# Nanobody mutations against a Terrisporobacter DUF3783 protein

The starting design is a 116-residue nanobody that meets its target, a DUF3783 domain-containing protein from Terrisporobacter sp., mainly through its CDR3 loop. All structures and binding effects here come from computation, not measurement.

Target: MSFEKLNQSSISNINDRSCMIIVNFNKKECSMIKNIGRLVGIKDFIFVDSKSGKTIIKDILNDSISDDNEEVWTNKALIFNNITQLKINGFLDSLKKMKMARPLSAVVTDTTIDWTLNKLVYNLIQERQALKSGQTLNH

Starting binder: EVQLQASGGGLVQAGGSLRLSCAASRSISLFPSMGWYRQAPGKQRELVASITNRGSTEYPDSVKGRFAISRDNAENTVYLQMNSLKPEDTAVYYCNTRLRFSVSFWGQGTQVTVSS

Numbering is sequential along each chain, not by an antibody scheme. The binder's Arg100, Phe101 and Ser102 hydrogen-bond to Glu127 on a target helix, while its Val103 pairs backbones with Ser105 on a target strand. Binder Leu30, Phe31, Leu99 and Phe105 gather around target Leu131. Each candidate is made from, and compared with, the working design, the best so far.

## 1. Binder position 31

This candidate has isoleucine in place of Phe31, which packs on target Leu131. With it, the binder is predicted to bind about as before, so the working design stands. The pose shifts, but isoleucine keeps the contact, suggesting that a ring is not essential.

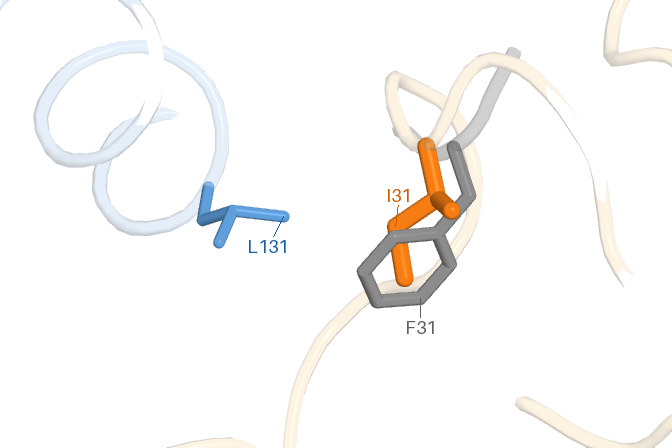
Isoleucine in place of Phe31 beside target Leu131, with the old side chain gray, the new one orange and the target blue. Only one of the repeated predictions is pictured each time, with dashes for its possible hydrogen bonds; the discussion ignores those that don't recur across predictions.

## 2. Binder positions 30 and 102

Aspartate replaces Leu30, which contacts target Leu131 and Gly134, and asparagine replaces Ser102, which hydrogen-bonds to target Glu127. Predicted binding is far weaker than for the working design. No reliable pose emerges, and either mutation could be responsible.

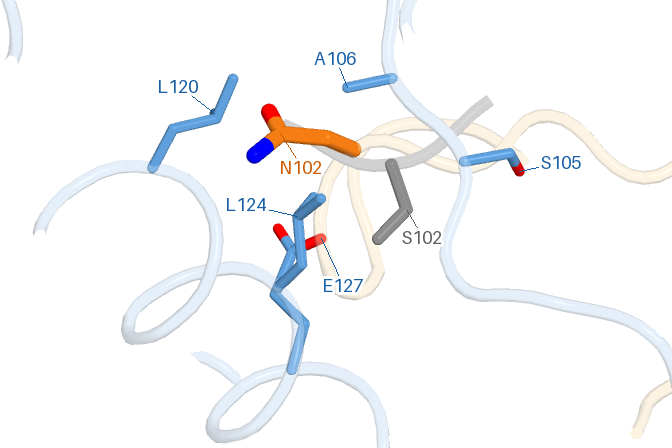
Asparagine in place of Ser102, overlaid on the earlier pose near target Ser105, Leu124 and Glu127.

## 3. Binder positions 98 and 99

Serine replaces Arg98, which has no consistent target contact, and isoleucine replaces Leu99, which rests on target Leu131. The computed effect is strongly detrimental. The binder's placement becomes uncertain; branching next to the backbone may suit position 99 poorly, but neither mutation is isolated.

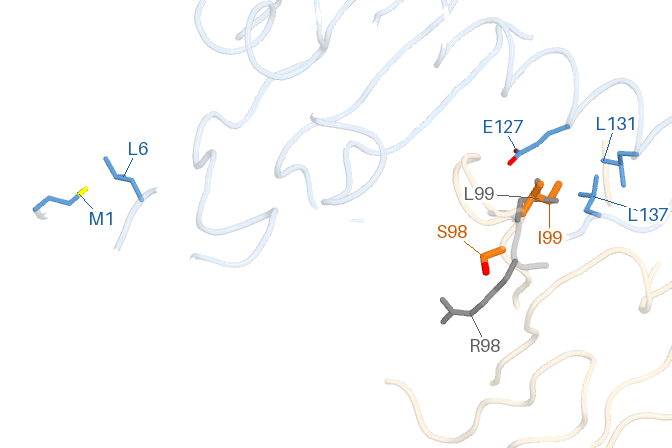
Serine in place of Arg98 and isoleucine in place of Leu99, with target Leu6, Glu127 and Leu131.

## 4. Binder position 104

The mutation is glycine in place of Ser104, which grazes target Arg102. It is predicted to help, and this candidate becomes the working design. The backbones of binder Gly104 and Val103 now hydrogen-bond to target Arg102, although Val103 leaves target Phe80. Glycine's flexibility probably lets the loop turn its backbone toward the arginine.

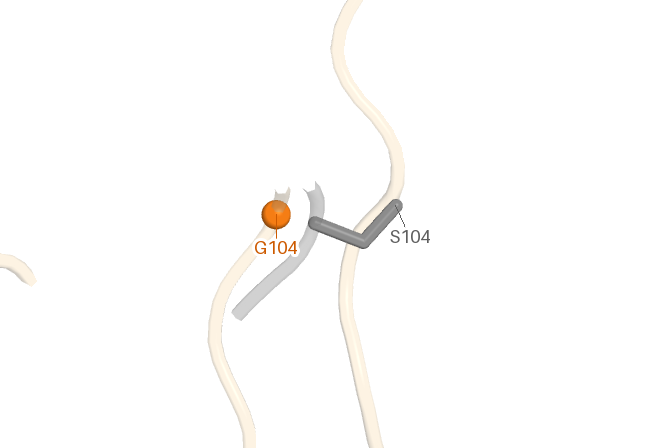
Glycine in place of Ser104, with no target residue close enough to draw.

## 5. Binder position 102

Valine replaces Ser102, whose backbone and hydroxyl both bond to target Glu127. The substitution sharply reduces predicted affinity. Valine keeps only the backbone bond and packs against the glutamate. The pose shifts, adding framework contacts but breaking the bonds from binder Arg100 to target Glu127 and binder Val103 to target Arg102. The small hydroxyl appears to hold the loop in position.

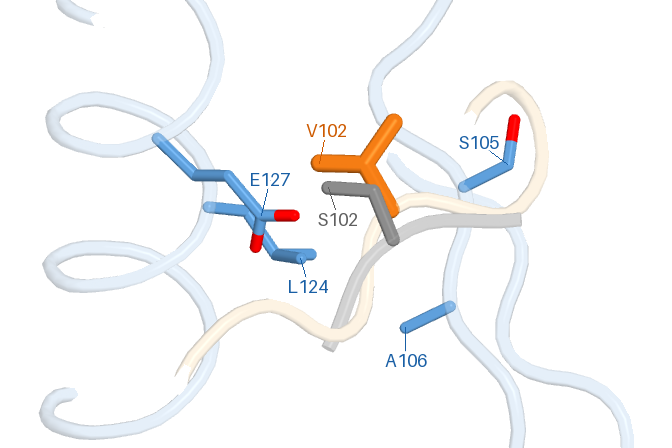
Valine in place of Ser102, near target Ser105, Leu124 and Glu127.

## 6. Binder positions 32 and 98

This candidate has valine in place of Pro32 and glutamate in place of Arg98; neither original residue steadily touches the target. The binder is predicted to bind more avidly, and both mutations join the working design. Val32 makes no lasting contact and Glu98 only brushes target Gln85. Elsewhere, binder Arg45, Leu99 and Val103 gain packing on target Leu86, Glu127 and Phe80, respectively. The benefit may be indirect and cannot be assigned to either mutation.

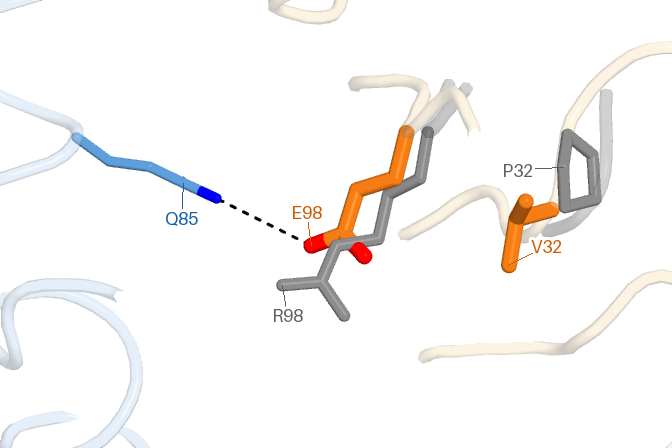
Valine in place of Pro32 and glutamate in place of Arg98, with target Gln85.

## 7. Binder positions 99 and 102

Asparagine replaces Leu99, which packs on target Glu127 and Leu131, and phenylalanine replaces Ser102, the hydroxyl partner of that glutamate. Modelled binding falls far below that of the working design. No dependable pose is found. Lost hydrophobic packing and a ring crowding the serine's site are both plausible causes.

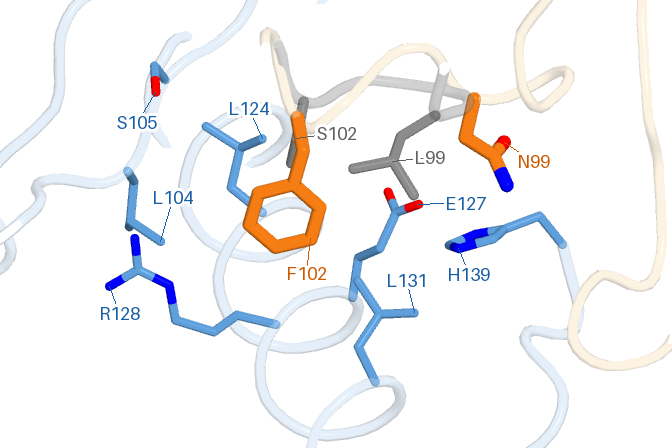
Asparagine in place of Leu99 and phenylalanine in place of Ser102, near target Leu124, Glu127 and Leu131.

## 8. Binder position 27

Threonine replaces Ser27, a CDR1 residue without a regular target partner. The computed effect is about neutral, and serine stays. Thr27 forms a backbone hydrogen bond with target Gly134, but this peripheral contact apparently adds little.

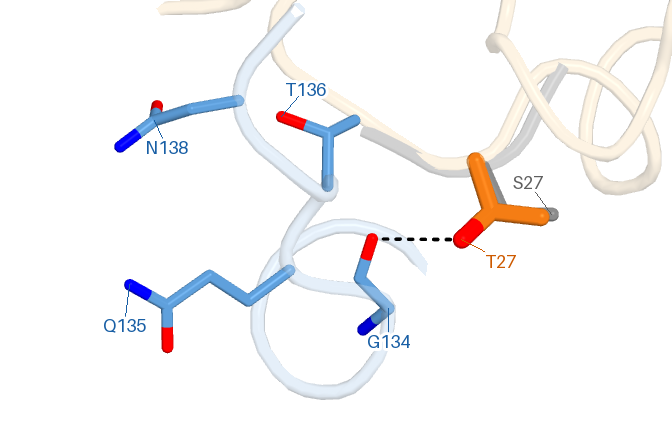
Threonine in place of Ser27, near target Gly134 and Gln135.

## 9. Binder position 105

The mutation is leucine in place of Phe105, which lies against target Arg102. It is predicted to hurt. Leucine scarcely reaches the arginine, and the backbone bonds to it from binder Val103 and Gly104 disappear. The flat ring probably holds the arginine where the loop can reach it.

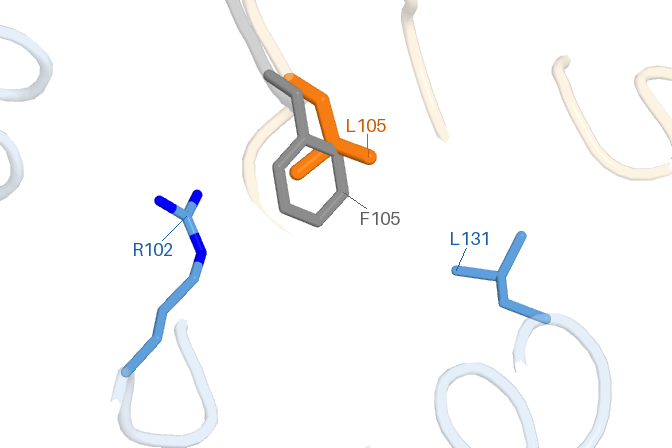
Leucine in place of Phe105, with target Arg102 and Leu131.

## 10. Binder position 102

Arginine replaces Ser102, which bonds twice to target Glu127. The substitution greatly reduces expected affinity. The model cannot place the binder reliably. Although its charge complements glutamate, arginine is probably too large for this site.

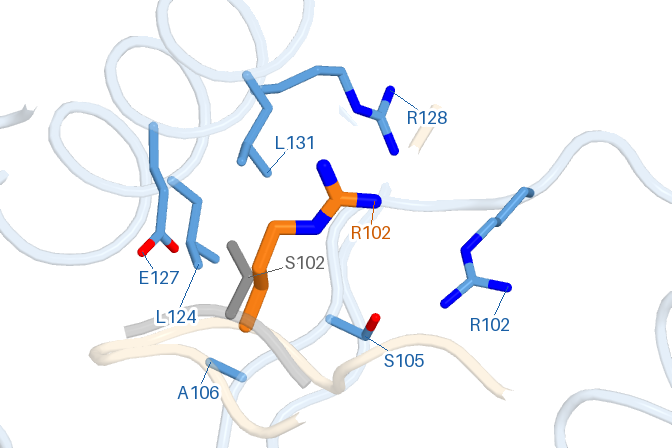
Arginine in place of Ser102, among target Ser105, Leu124, Glu127 and Arg128.

## 11. Binder positions 98 and 102

Aspartate replaces Glu98, which skims target Gln85, and valine replaces Ser102, bonded to target Glu127. The binder is predicted to bind far less avidly. Its pose is unresolved. Valine alone is already damaging in candidate 5, so aspartate's contribution is unknown.

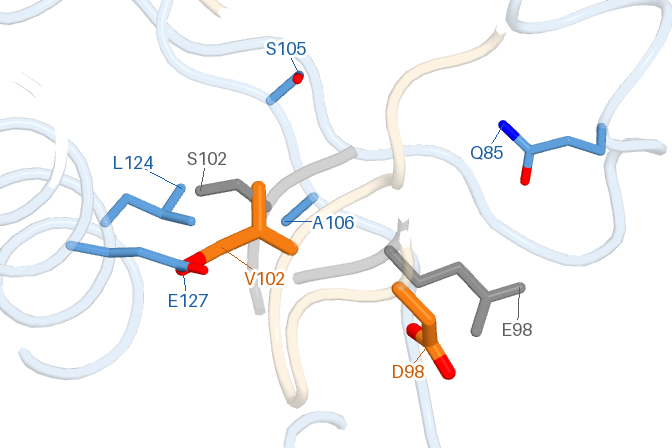
Aspartate in place of Glu98 and valine in place of Ser102, with target Gln85 and Glu127.

## 12. Binder position 100

This candidate has asparagine in place of Arg100, whose backbone bonds to target Glu127. Predicted binding is much weaker than for the working design. That bond is lost, and asparagine only grazes target Arg128 and Leu131. The pose shifts, and binder Leu99 and Val103 leave target Leu131 and Phe80, respectively. Asparagine may favor a different loop shape.

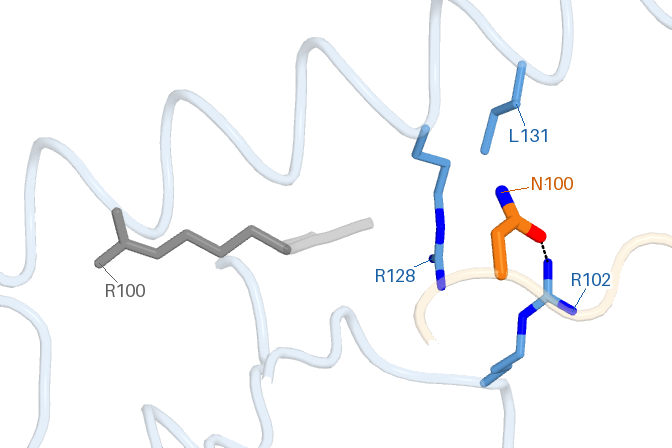
Asparagine in place of Arg100, with the old binder overlaid on the new pose near target Arg128 and Leu131.

## 13. Binder positions 101 and 103

Tryptophan replaces Phe101, which packs on target Trp115, Asn123 and Glu127. Histidine replaces Val103, which nestles among target Phe80, Ile88, Leu92, Ser105 and Ala106. The computed effect is strongly detrimental. Tryptophan adds target Thr111 and Thr112. Histidine keeps the strand pairing and bonds to target Gln85, but loses target Phe80, Ala106 and Arg102. A polar ring may fit this largely hydrophobic pocket poorly, though tryptophan could share the blame.

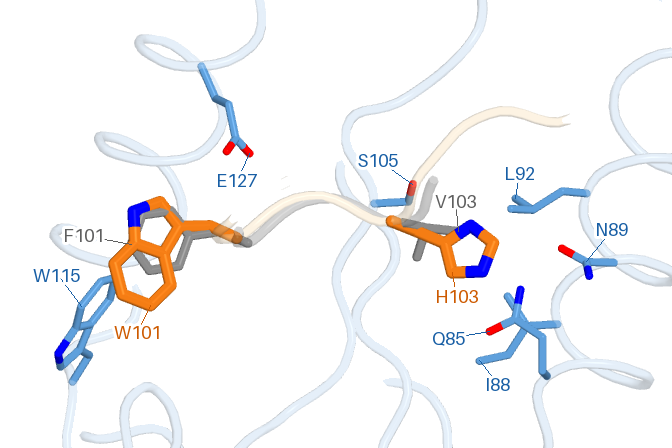
Tryptophan in place of Phe101 and histidine in place of Val103, with target Gln85, Ile88, Trp115 and Glu127.

## 14. Binder positions 99 and 101

Phenylalanine replaces Leu99, which lies on target Glu127 and Leu131, and tryptophan replaces Phe101, beside target Trp115. The pair is predicted to hurt. Both retain the earlier contacts, and tryptophan again adds target Thr111 and Thr112, while binder Arg45 leaves target Leu86. These contacts do not clearly explain the decline.

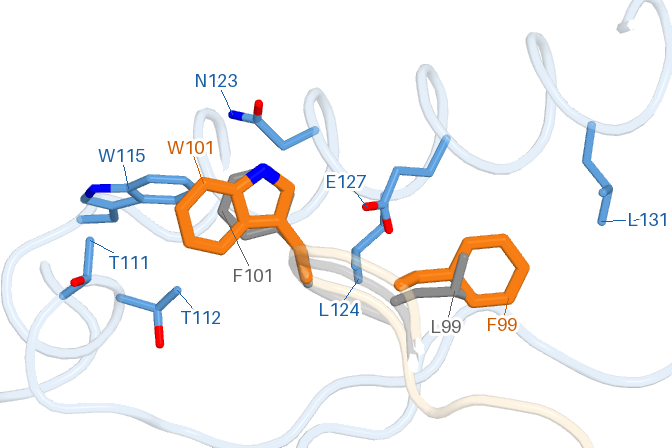
Phenylalanine in place of Leu99 and tryptophan in place of Phe101, near target Trp115, Glu127 and Leu131.

## 15. Binder position 100

Histidine replaces Arg100, a backbone partner of target Glu127. The substitution is roughly neutral for predicted affinity, and arginine stays. Unlike asparagine, histidine preserves the bond, suggesting that backbone placement matters more here than a full positive charge.

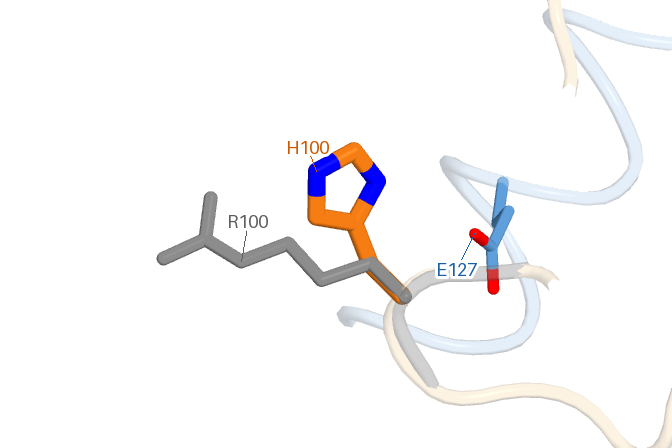
Histidine in place of Arg100, beside target Glu127.

## 16. Binder positions 31 and 50

Tryptophan replaces Phe31, which contacts target Leu131, and tyrosine replaces Ser50, a CDR2 residue with no steady target contact. The binder is expected to bind less avidly. In a shifted pose, tyrosine packs on target Leu6 and nearby binder residues reach target Phe3, while tryptophan hardly meets target Leu131. The new packing may not repay that loss, but the mutations cannot be separated.

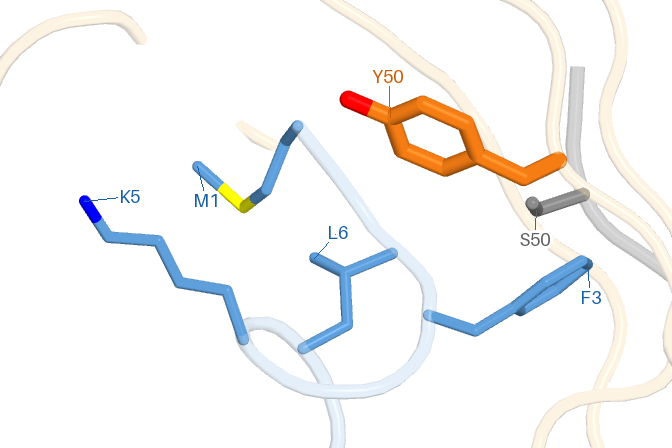
Tyrosine in place of Ser50, near target Phe3, Lys5 and Leu6.

## 17. Binder position 99

The mutation is tyrosine in place of Leu99, which packs on target Glu127 and Leu131. Modelled binding is far weaker than for the working design. Tyrosine keeps only the Leu131 contact, and binder Val103 leaves target Phe80, despite gains near the target's C-terminus. The longer, hydroxyl-tipped side chain may disturb how CDR3 sits.

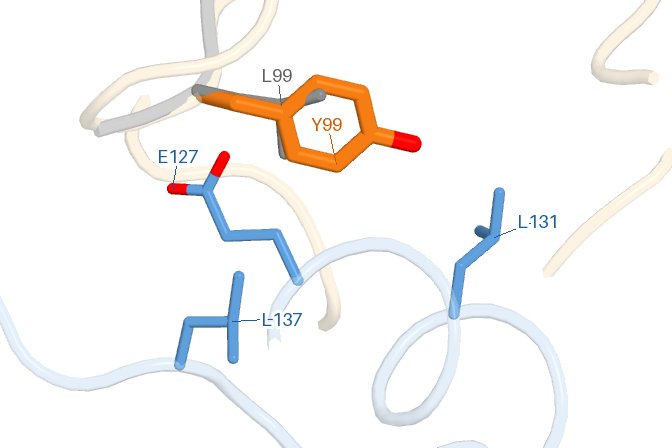
Tyrosine in place of Leu99, with target Glu127, Leu131 and Leu137.

## 18. Binder position 31

Leucine replaces Phe31, which rests on target Leu131. The computed effect is detrimental. Leucine makes only glancing contact there, and binder Arg45 loses target Leu86. Since isoleucine is tolerated in the starting design, shape may matter more than hydrophobicity alone.

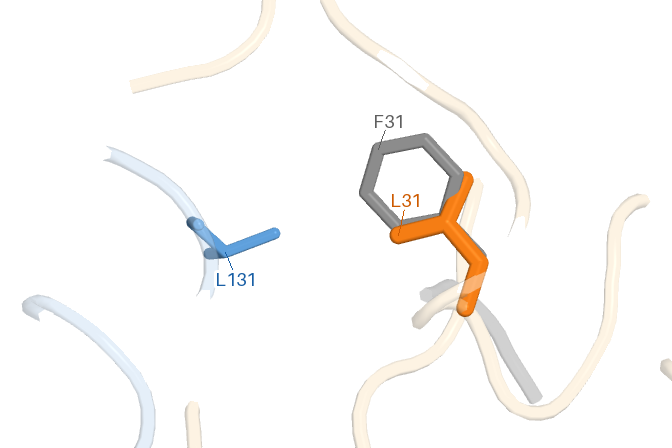
Leucine in place of Phe31, beside target Leu131.

## The final design and what the target favors

The best design overall is candidate 6, with valine in place of Pro32, glutamate in place of Arg98 and glycine in place of Ser104. It is predicted to bind far better than the starting design, through a confidently modelled interface.

Final binder: EVQLQASGGGLVQAGGSLRLSCAASRSISLFVSMGWYRQAPGKQRELVASITNRGSTEYPDSVKGRFAISRDNAENTVYLQMNSLKPEDTAVYYCNTELRFSVGFWGQGTQVTVSS

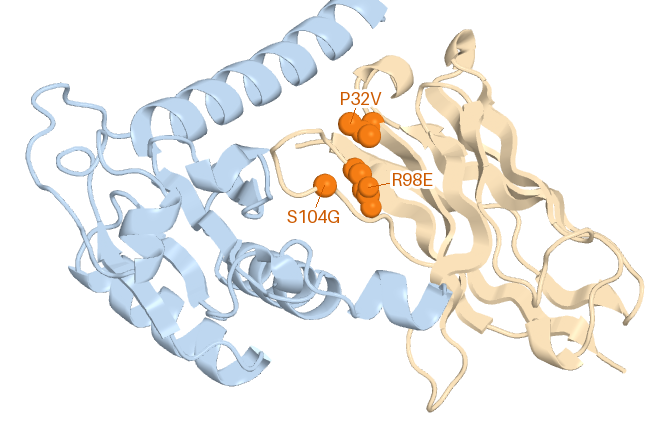
The final complex, with the target pale blue, the binder pale orange and side chains that differ from the start as orange spheres.

The predictions favor a CDR3 that grips target Glu127 through the backbone of binder positions 100 to 102 and the hydroxyl of Ser102. Arginine or histidine suits position 100, and phenylalanine at 101 covers target Trp115. Compact, hydrophobic Val103 fills the pocket by target Phe80 and Ile88 and pairs with the strand, while flexible Gly104 and aromatic Phe105 engage target Arg102. Binder Leu30, Phe31 and Leu99 give target Leu131 hydrophobic cover, and the framework adds contacts with the target's N-terminal helix. Binder Val32 and Glu98 are supported only as a pair.

The predictions disfavor replacing binder Ser102 or Leu99, asparagine at 100, and leucine at 31 or 105. Larger rings also bring no predicted gain in the combinations tried, even when they add contacts.